Designing a minibinder against a DUF1566 domain-containing protein

The starting design is a 65-residue minibinder with four helices, resting against a loop-rich face of its target, a DUF1566 domain-containing protein from Pseudomonadota.

Target sequence: MQIGEIRETLIVARRHWNDTGVDMVAGGSYHIVNTGSWWDLFIRTDADGYDSVLSQRLFETQRRVPQAKWFAAIGTIGENDTTAFVIGRELRWSASESGRLFAYANDVYGFYFNNFGRITMRIERIR

Starting binder sequence: QEEEDEEEEDEEDVIRKAKAMARAFFLGESSEDGADVFKFKKTSSPPNQFFFALQLADFAEYLAQ

Here is the predicted structure of the unmutated complex.
Amino acid sequence: MQIGEIRETLIVARRHWNDTGVDMVAGGSYHIVNTGSWWDLFIRTDADGYDSVLSQRLFETQRRVPQAKWFAAIGTIGENDTTAFVIGRELRWSASESGRLFAYANDVYGFYFNNFGRITMRIERIR
Amino acid sequence: QEEEDEEEEDEEDVIRKAKAMARAFFLGESSEDGADVFKFKKTSSPPNQFFFALQLADFAEYLAQ
């Protein structure tokens, strides 16, 4: 991704890995904005996600990113959860390593079948 | 299936799909919107099935409001 370039892609709630088509460059700085809403079964939320309601508290440790909210938009470098970082609705972020940006809704593996909708992710390279 | 998953959903569509999933899970009722539940029941551990049942109970409470 060249400096000053802007890409937009859809992040689909039912996909375990959304390929953004963006190759991050180590040392590069990026501005990432997520707009729209998606659904965790019947719960609508934006990309910042939501705090556990009712019985969901019992399963917080099983989230792919346990410390992040349900349905927070998450980014990774490659299909590798050890690189996960929270994007939310907006993030200014510097890449420490080069690789393809993937994204997903923070949920429990195996429960993606009951997720609906998608959000729009805009990625700009600043430096 | 991928193309349909990229569509924007409204609340009415989501409720219809969630109801179909509840019927599939608890009653074994076949439908297009509930079809993934049968795969989930075959492949998921008992604790995960219990979690889904709790989510559907929360959904039923939501509908009653």
């Amino acid at each position: 991704m060249q400096i000053g370039e802007i890409r937009e892609t859809l992040i689909v709630a039912r996909r375990h890995w959304n390929d953004t088509g963006v190759d991050m460059v180590a040392g590069g700085s990026y501005h990432i904005v997520n707009t729209g809403s998606w659904w965790d079964l019947f719960i609508r939320t934006d990309a910042d996600g939501y705090d556990s309601v009712l019985s969901q508290r019992l399963f917080e440790t099983q989230r792919r990113v346990p410390q992040a909210k349900w349905f927070a938009a998450i980014g990774t470098i490659g299909e590798n959860d050890t690189t996960a970082f929270v994007i939310g609705r907006e993030l200014r972020w510097s890449a420490s390593e080069s690789g393809r940006l993937f994204a997903y809704a923070n949920d429990v593996y195996g429960f993606y079948f009951n997720n609906f909708g998608r959000i729009t992710m805009r990625i700009e390279r600043i430096r | 299936q991928e193309e349909e998953d990229e569509e924007e959903e409204d609340e009415e569509d989501v409720i219809r799909k969630a109801k179909a999933m509840a019927r599939a899970f608890f009653l074994g009722e076949s439908s297009e919107d509930g079809a993934d539940v049968f795969k989930f029941k075959k492949t998921s551990s008992p604790p995960n099935q219990f979690f889904f049942a709790l989510q559907l109970a929360d959904f039923a409470e939501y509908l009653a409001q």

The binder's acidic first helix and the loop after it form salt bridges with target R14, R15 and R118. Helix 2 lies across target W39, L41 and F116, and helix 3 meets target F111 and F113. Helix 4 also touches that pair, along with target F42, S55, F59 and N114.

All structures and effects here come from comparing computed models, not from measurements. Each candidate is judged against the parent sequence, the best design so far.

1. What does D58E do to binding? Predicted binding suffers badly. In helix 4 of the parent sequence, D58 hydrogen-bonds to target S55 and rests against target F42 and L54. With glutamate, the binder cannot be placed reliably. The charge is unchanged, so the extra methylene may carry the carboxylate past its partner. D58 stays.

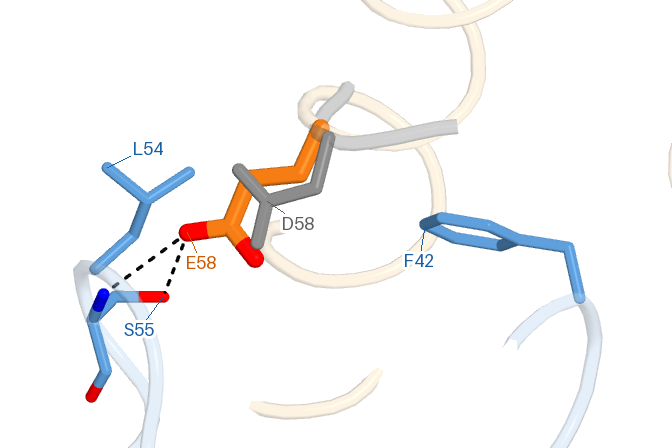
D58E beside target F42, L54 and S55, with the old side chain gray, the new one orange and target residues blue. Each close-up shows one of several predicted models, with close polar atoms joined by dashes; the text counts only contacts that most of the models share.

2. Is V14I an upgrade over the parent sequence? No, it is a predicted downgrade. On helix 2, V14 sits against target W39 and F116. Isoleucine keeps both and also reaches target F42, so the contacts alone do not explain the loss. The larger side chain may fit less comfortably among these rings, and valine is retained.

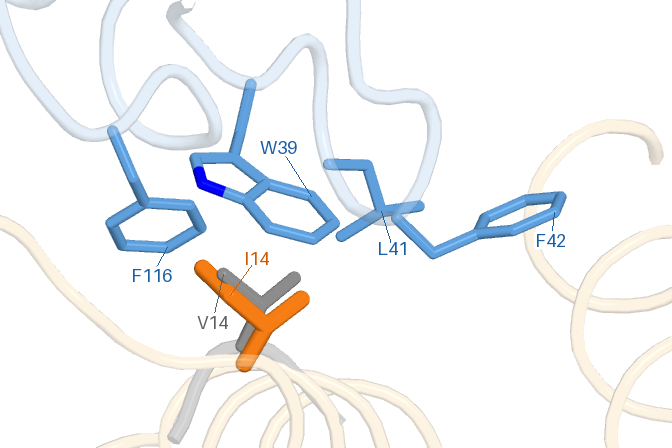
V14I among target W39, L41, F42 and F116.

3. Is binding preserved in the L54E candidate? No, it is expected to fall sharply. Binder L54, on helix 4, leans on target S55, whereas the candidate has no dependable bound position. A charge in place of leucine probably costs too much to shield from water here. The mutation is dropped.

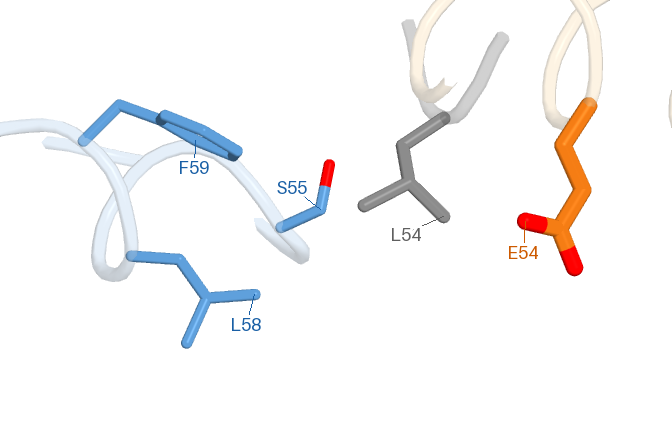
L54E overlaid on the parent's pose, near target S55, L58 and F59.

4. Does F52H hurt or help? It hurts modelled binding severely. F52 of helix 4 lies against target F113 and N114, and with histidine the arrangement of the complex becomes uncertain. The smaller, more polar ring is likely a poor partner for the target's phenylalanine, and F52 remains.

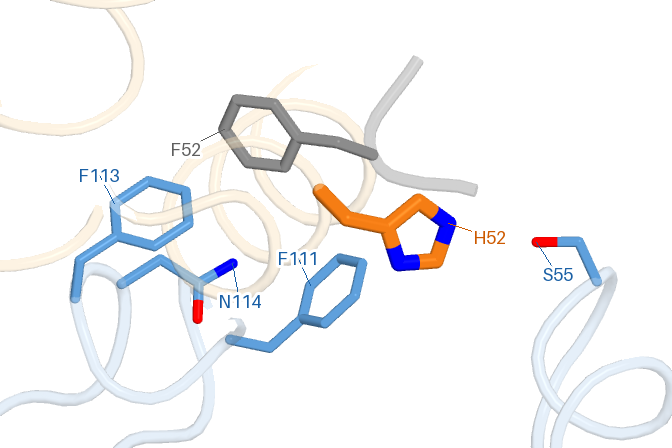
F52H overlaid on the parent's pose, with target S55, F111, F113 and N114.

5. How does F40Y affect binding? The predicted effect is strongly unfavourable. From helix 3, F40 presses against target F111 and F113, but the tyrosine candidate finds no convincing fit. Tyrosine adds only a hydroxyl, which suggests that this spot lacks either the room or a hydrogen-bond partner for it. The parent sequence stands.

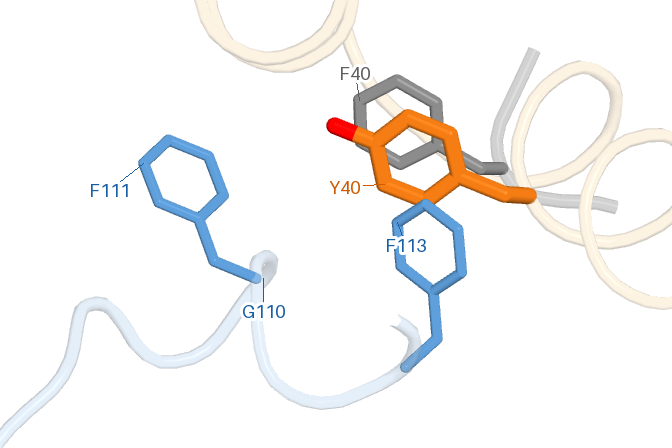
F40Y next to target G110, F111 and F113.

6. Is E9Y an upgrade for binding? Yes, it is a computed upgrade, and this candidate becomes the parent sequence. In the loop after helix 1, E9 makes a backbone hydrogen bond to target W39 and lies against target W39 and F116. Tyrosine keeps the bond while shifting its packing to target F116 and G117. A ring plausibly covers this uncharged patch better than a carboxylate does. Elsewhere, binder E6 gains contact with target L10, and binder D58 loses touch with target F42.

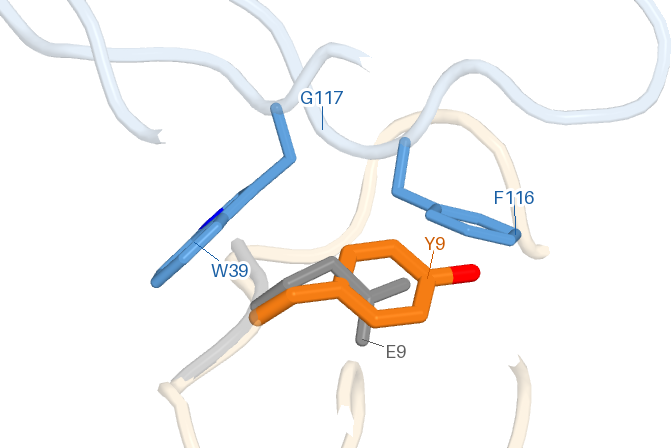
E9Y with target W39, F116 and G117.

7. With binder Y9 in place, is binding preserved after F52H? No, predicted binding is again greatly reduced. Binder F52 now touches target F111 as well as F113 and N114, and histidine once more leaves the pose unresolved. The gain in the loop apparently cannot offset a disturbance of this aromatic cluster, so F52 is kept.

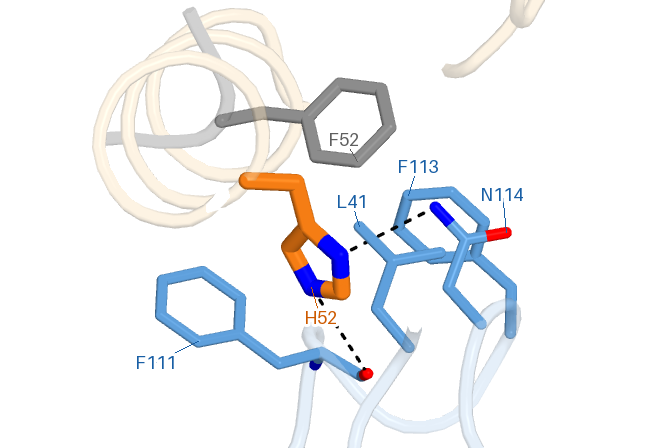
F52H amid target L41, F111, F113 and N114.

8. Does Y9F help binding or hurt it? In the prediction, it hurts. Phenylalanine keeps the backbone hydrogen bond to target W39 and still covers target F116 and G117, so the contacts offer no explanation. The hydroxyl may suit a partly exposed loop position. Y9 is carried forward.

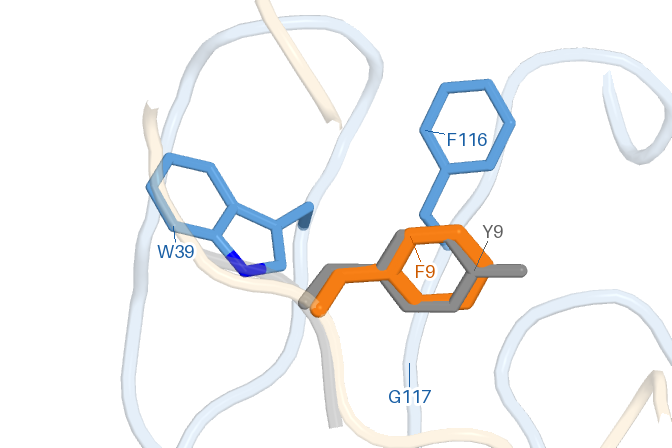
Y9F alongside target W39, F116 and G117.

9. What is the effect of E3N together with F51Y? It is neutral, with modelled binding about the same. On helix 1, E3 only grazes target R15, and asparagine has no lasting contact. On helix 4, tyrosine rests against target F59 and F111 as binder F51 does, while binder D58 regains target F42. Both mutations seem tolerated, though opposing effects could cancel. Neither is adopted.

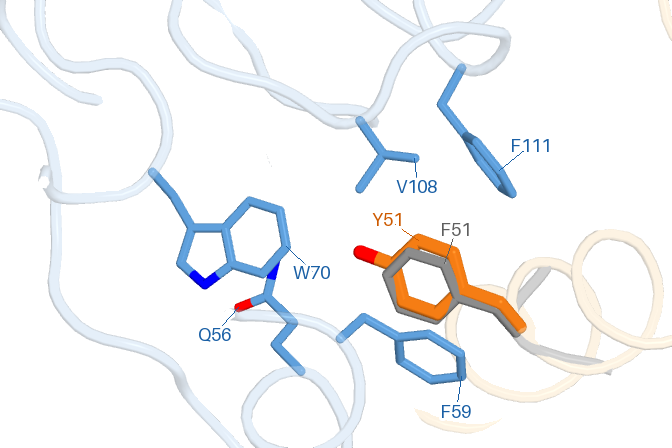
F51Y surrounded by target Q56, F59, W70, V108 and F111.

10. Is F51S with Q55A an upgrade over the parent sequence? No, it is a steep predicted downgrade. On helix 4, F51 contacts target F59 and F111, while Q55 lies against target F111 and hydrogen-bonds to target N114. With both shortened, no trustworthy complex emerges. Lost packing and hydrogen bonding are the likely causes, but neither mutation can be blamed alone. Both are discarded.

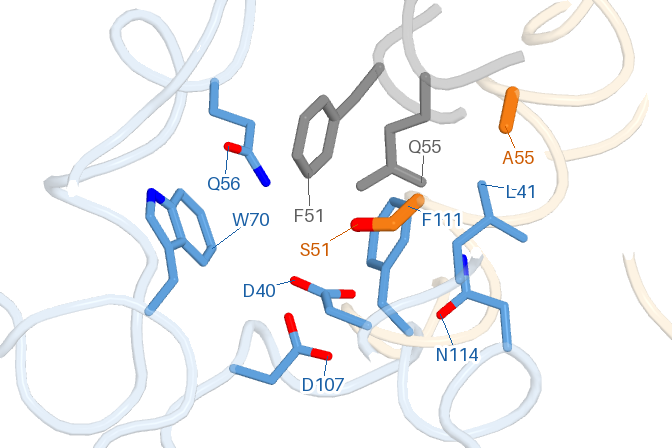
F51S and Q55A overlaid on the parent's pose, with target residues including Q56, W70, F111 and N114.

11. Is binding preserved when F40Y is made in the current parent sequence? No, computed binding drops a long way. This time the candidate has a pose to inspect, in which binder Y40 keeps target F113 but loses target F111. Binder V14 also parts from target F116 and binder A18 from target L41, although binder D58 regains target F42. The hydroxyl may shift the binder enough to loosen helix 2. F40 stays.

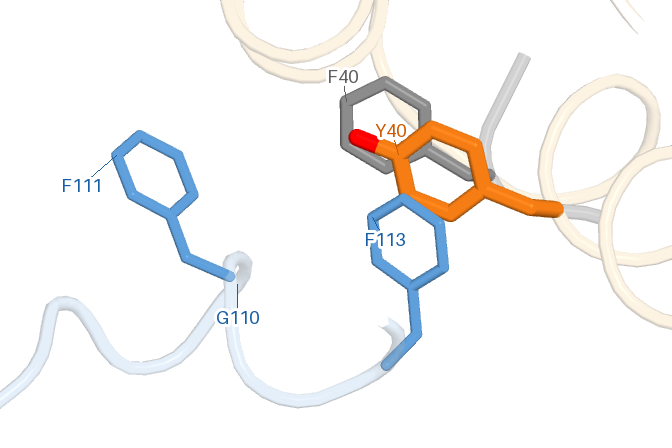
F40Y shown with target G110, F111 and F113.

12. Does F59Y hurt or help the binder? It is predicted to hurt binding greatly. Binder F59, on helix 4, meets target F42, and the tyrosine version cannot be positioned with confidence. As at binder position 40, a hydroxyl may be hard to accommodate where nonpolar rings meet. The parent sequence is unchanged.

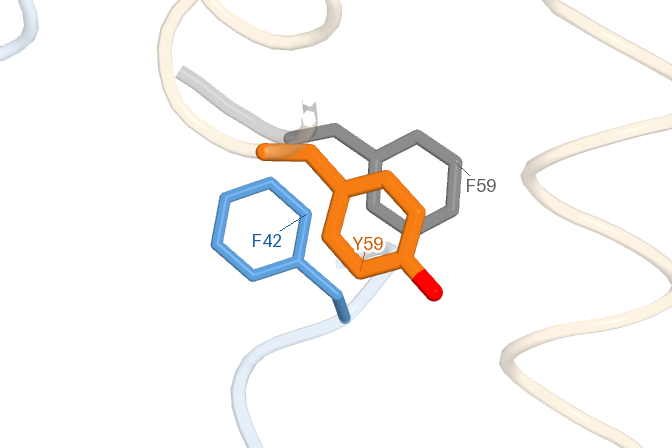
Binder mutation F59Y beside target F42.

13. What effect does P47E have? A favourable one: predicted binding improves, and the mutation joins the parent sequence. Early in helix 4, P47 merely brushes target F59. Glutamate lies against that ring and hydrogen-bonds to target Q62, so its length and polar tip probably both contribute. Binder F51 also gains target Q56 and W70, and binder D58 recovers target F42, suggesting that the whole helix seats better.

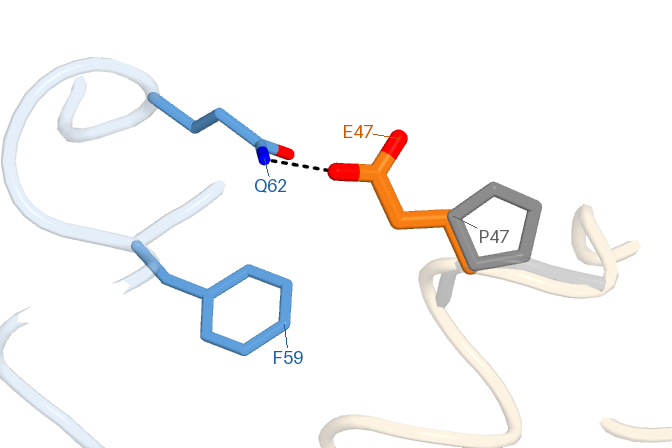
P47E with target F59 and Q62.

14. Is Q49K an upgrade? No, it is a sideways move in predicted binding. Although position 49 belongs to helix 4, neither glutamine nor lysine stays in touch with the target, which is probably why the added charge matters little. Q49 is retained.

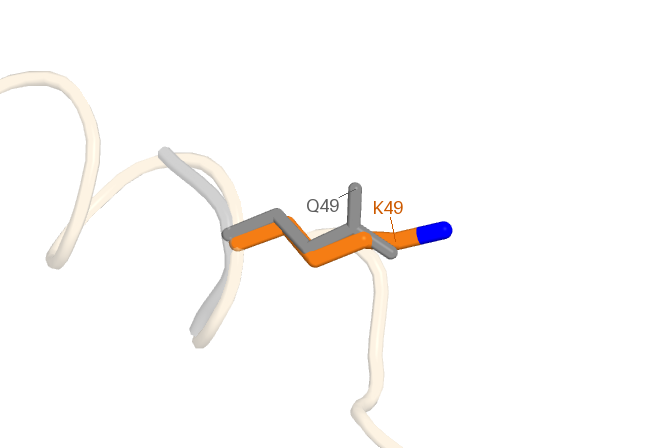
Q49K, with no target residue near enough to be drawn.

15. Is binding preserved in the E6L candidate? Yes, it is essentially preserved in the model. On helix 1, E6 touches target L10, forms a salt bridge with target R15 and makes a backbone hydrogen bond to target R118. Leucine keeps only the backbone bond. The salt bridge therefore seems to add little, as is common for ion pairs open to water. With no gain, E6 remains.

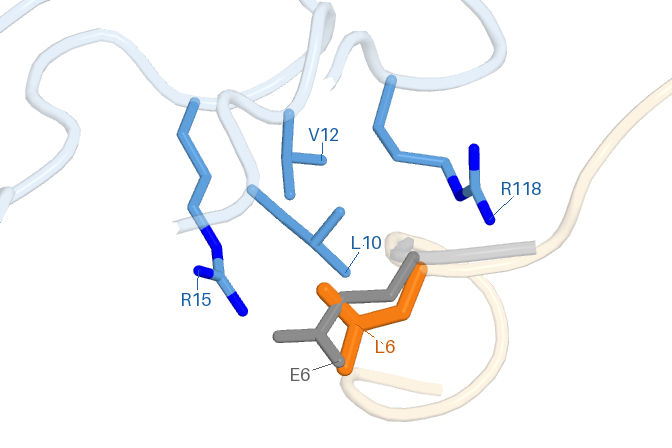
E6L near target L10, V12, R15 and R118.

16. Do E7K and A18V together hurt or help? They help predicted binding, and both enter the parent sequence. At binder loop position 7, glutamate and lysine alike only skim target G117 and R118. On helix 2, valine contacts target L41 as alanine does, and elsewhere binder D5 gains target V12. Valine may fill the space beside the leucine more fully, but the charge reversal could also matter, and neither mutation is tested alone.

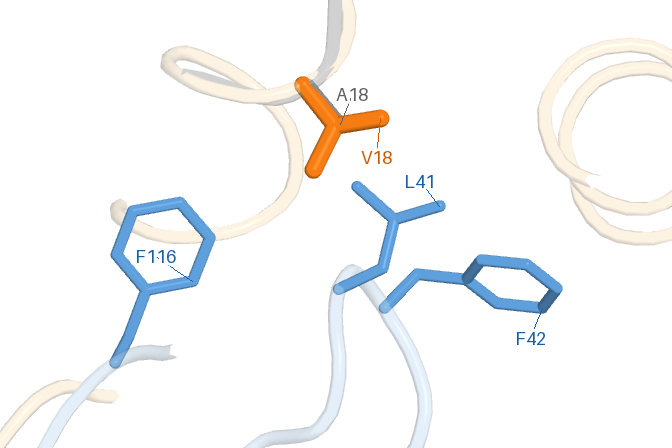
A18V beside target L41, F42 and F116.

17. What does E6L do in this new parent sequence? The effect is neutral, with computed binding about unaltered. Leucine now keeps the contact with target L10 as well as the backbone hydrogen bond to target R118. The salt bridge to target R15 is again lost at no evident cost. The mutation is not adopted.

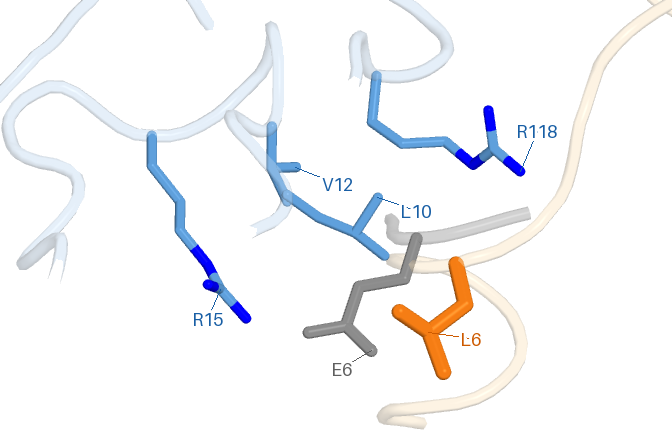
E6L shown with target L10, V12, R15 and R118.

18. Is D36G an upgrade over the parent sequence? No, the prediction is a sideways move. On helix 3, D36 pairs with target R14 and rests against target F113. Glycine gives up the salt bridge and scarcely reaches the ring, and binder E47 loses its packing against target F59. These contacts appear dispensable in this setting, though they do not reveal why. D36 stays.

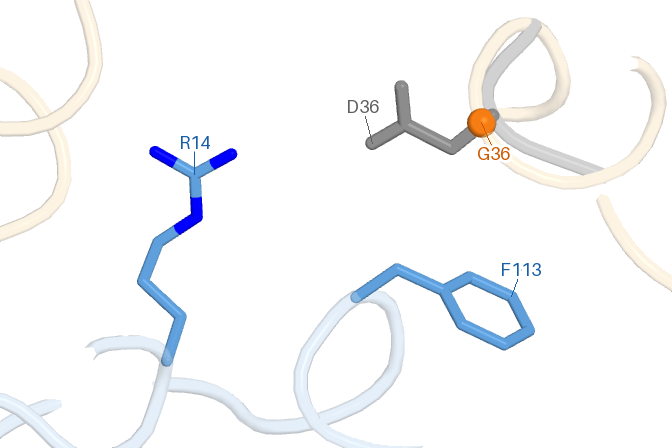
D36G with target R14 and F113.

19. Is binding preserved with A35S? Yes, expected binding is much the same. Neither alanine nor serine at this helix 3 position makes persistent contact with the target, so the added hydroxyl presumably has little to act on. The parent sequence keeps A35.

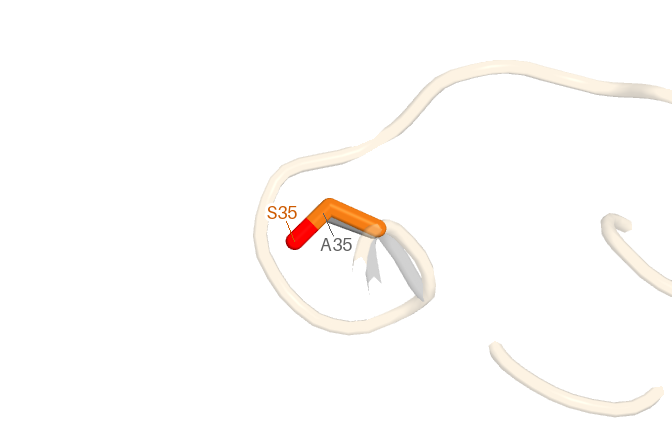
A35S, with no target residue within drawing distance.

The best design overall is candidate 16, which carries E7K, E9Y, A18V and P47E. It is predicted to bind far better than the starting design, and its interface is modelled with confidence.

Final binder sequence: QEEEDEKEYDEEDVIRKVKAMARAFFLGESSEDGADVFKFKKTSSPENQFFFALQLADFAEYLAQ

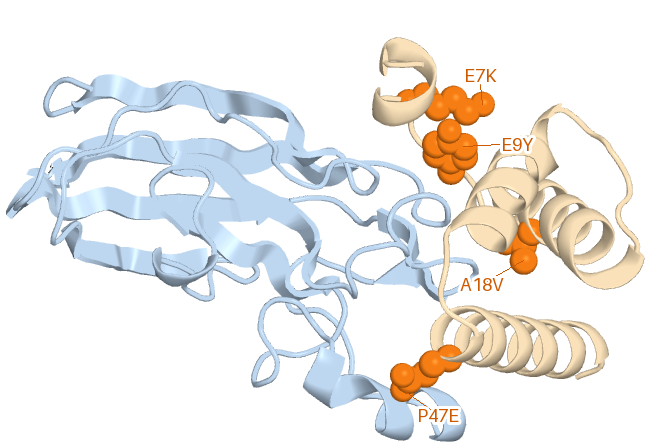
The whole final complex, with the target pale blue, the binder pale orange and side chains that differ from the start as orange spheres.

For this target, the predictions favour a binder that meets aromatic side chains with rings of its own. Binder F40 and F52 lie against target F111 and F113, and binder F59 against target F42, and phenylalanine is preferred to the alternative tried at each. Binder position 51 places a ring against target Q56, F59, W70 and F111, and tyrosine appears acceptable there. Beside target S55, the binder does best with leucine at 54 and a short, hydrogen-bonding aspartate at 58.

Around this core, the predictions favour binder Y9 over target F116 and G117, binder V14 against target W39, and binder E47 reaching target Q62. Binder V18, next to target L41, is favoured in combination with binder K7. The salt bridges from binder positions 6 and 36 each seem optional, and the changes tried at 35 and 49 make little difference.

The predictions argue against adding a hydroxyl at binder position 40 or 59, removing the one at 9, placing histidine at 52 or glutamate at 54, lengthening the side chain at 14 or 58, and trimming 51 and 55 together. At this interface, even a chemically conservative mutation can carry a large predicted cost.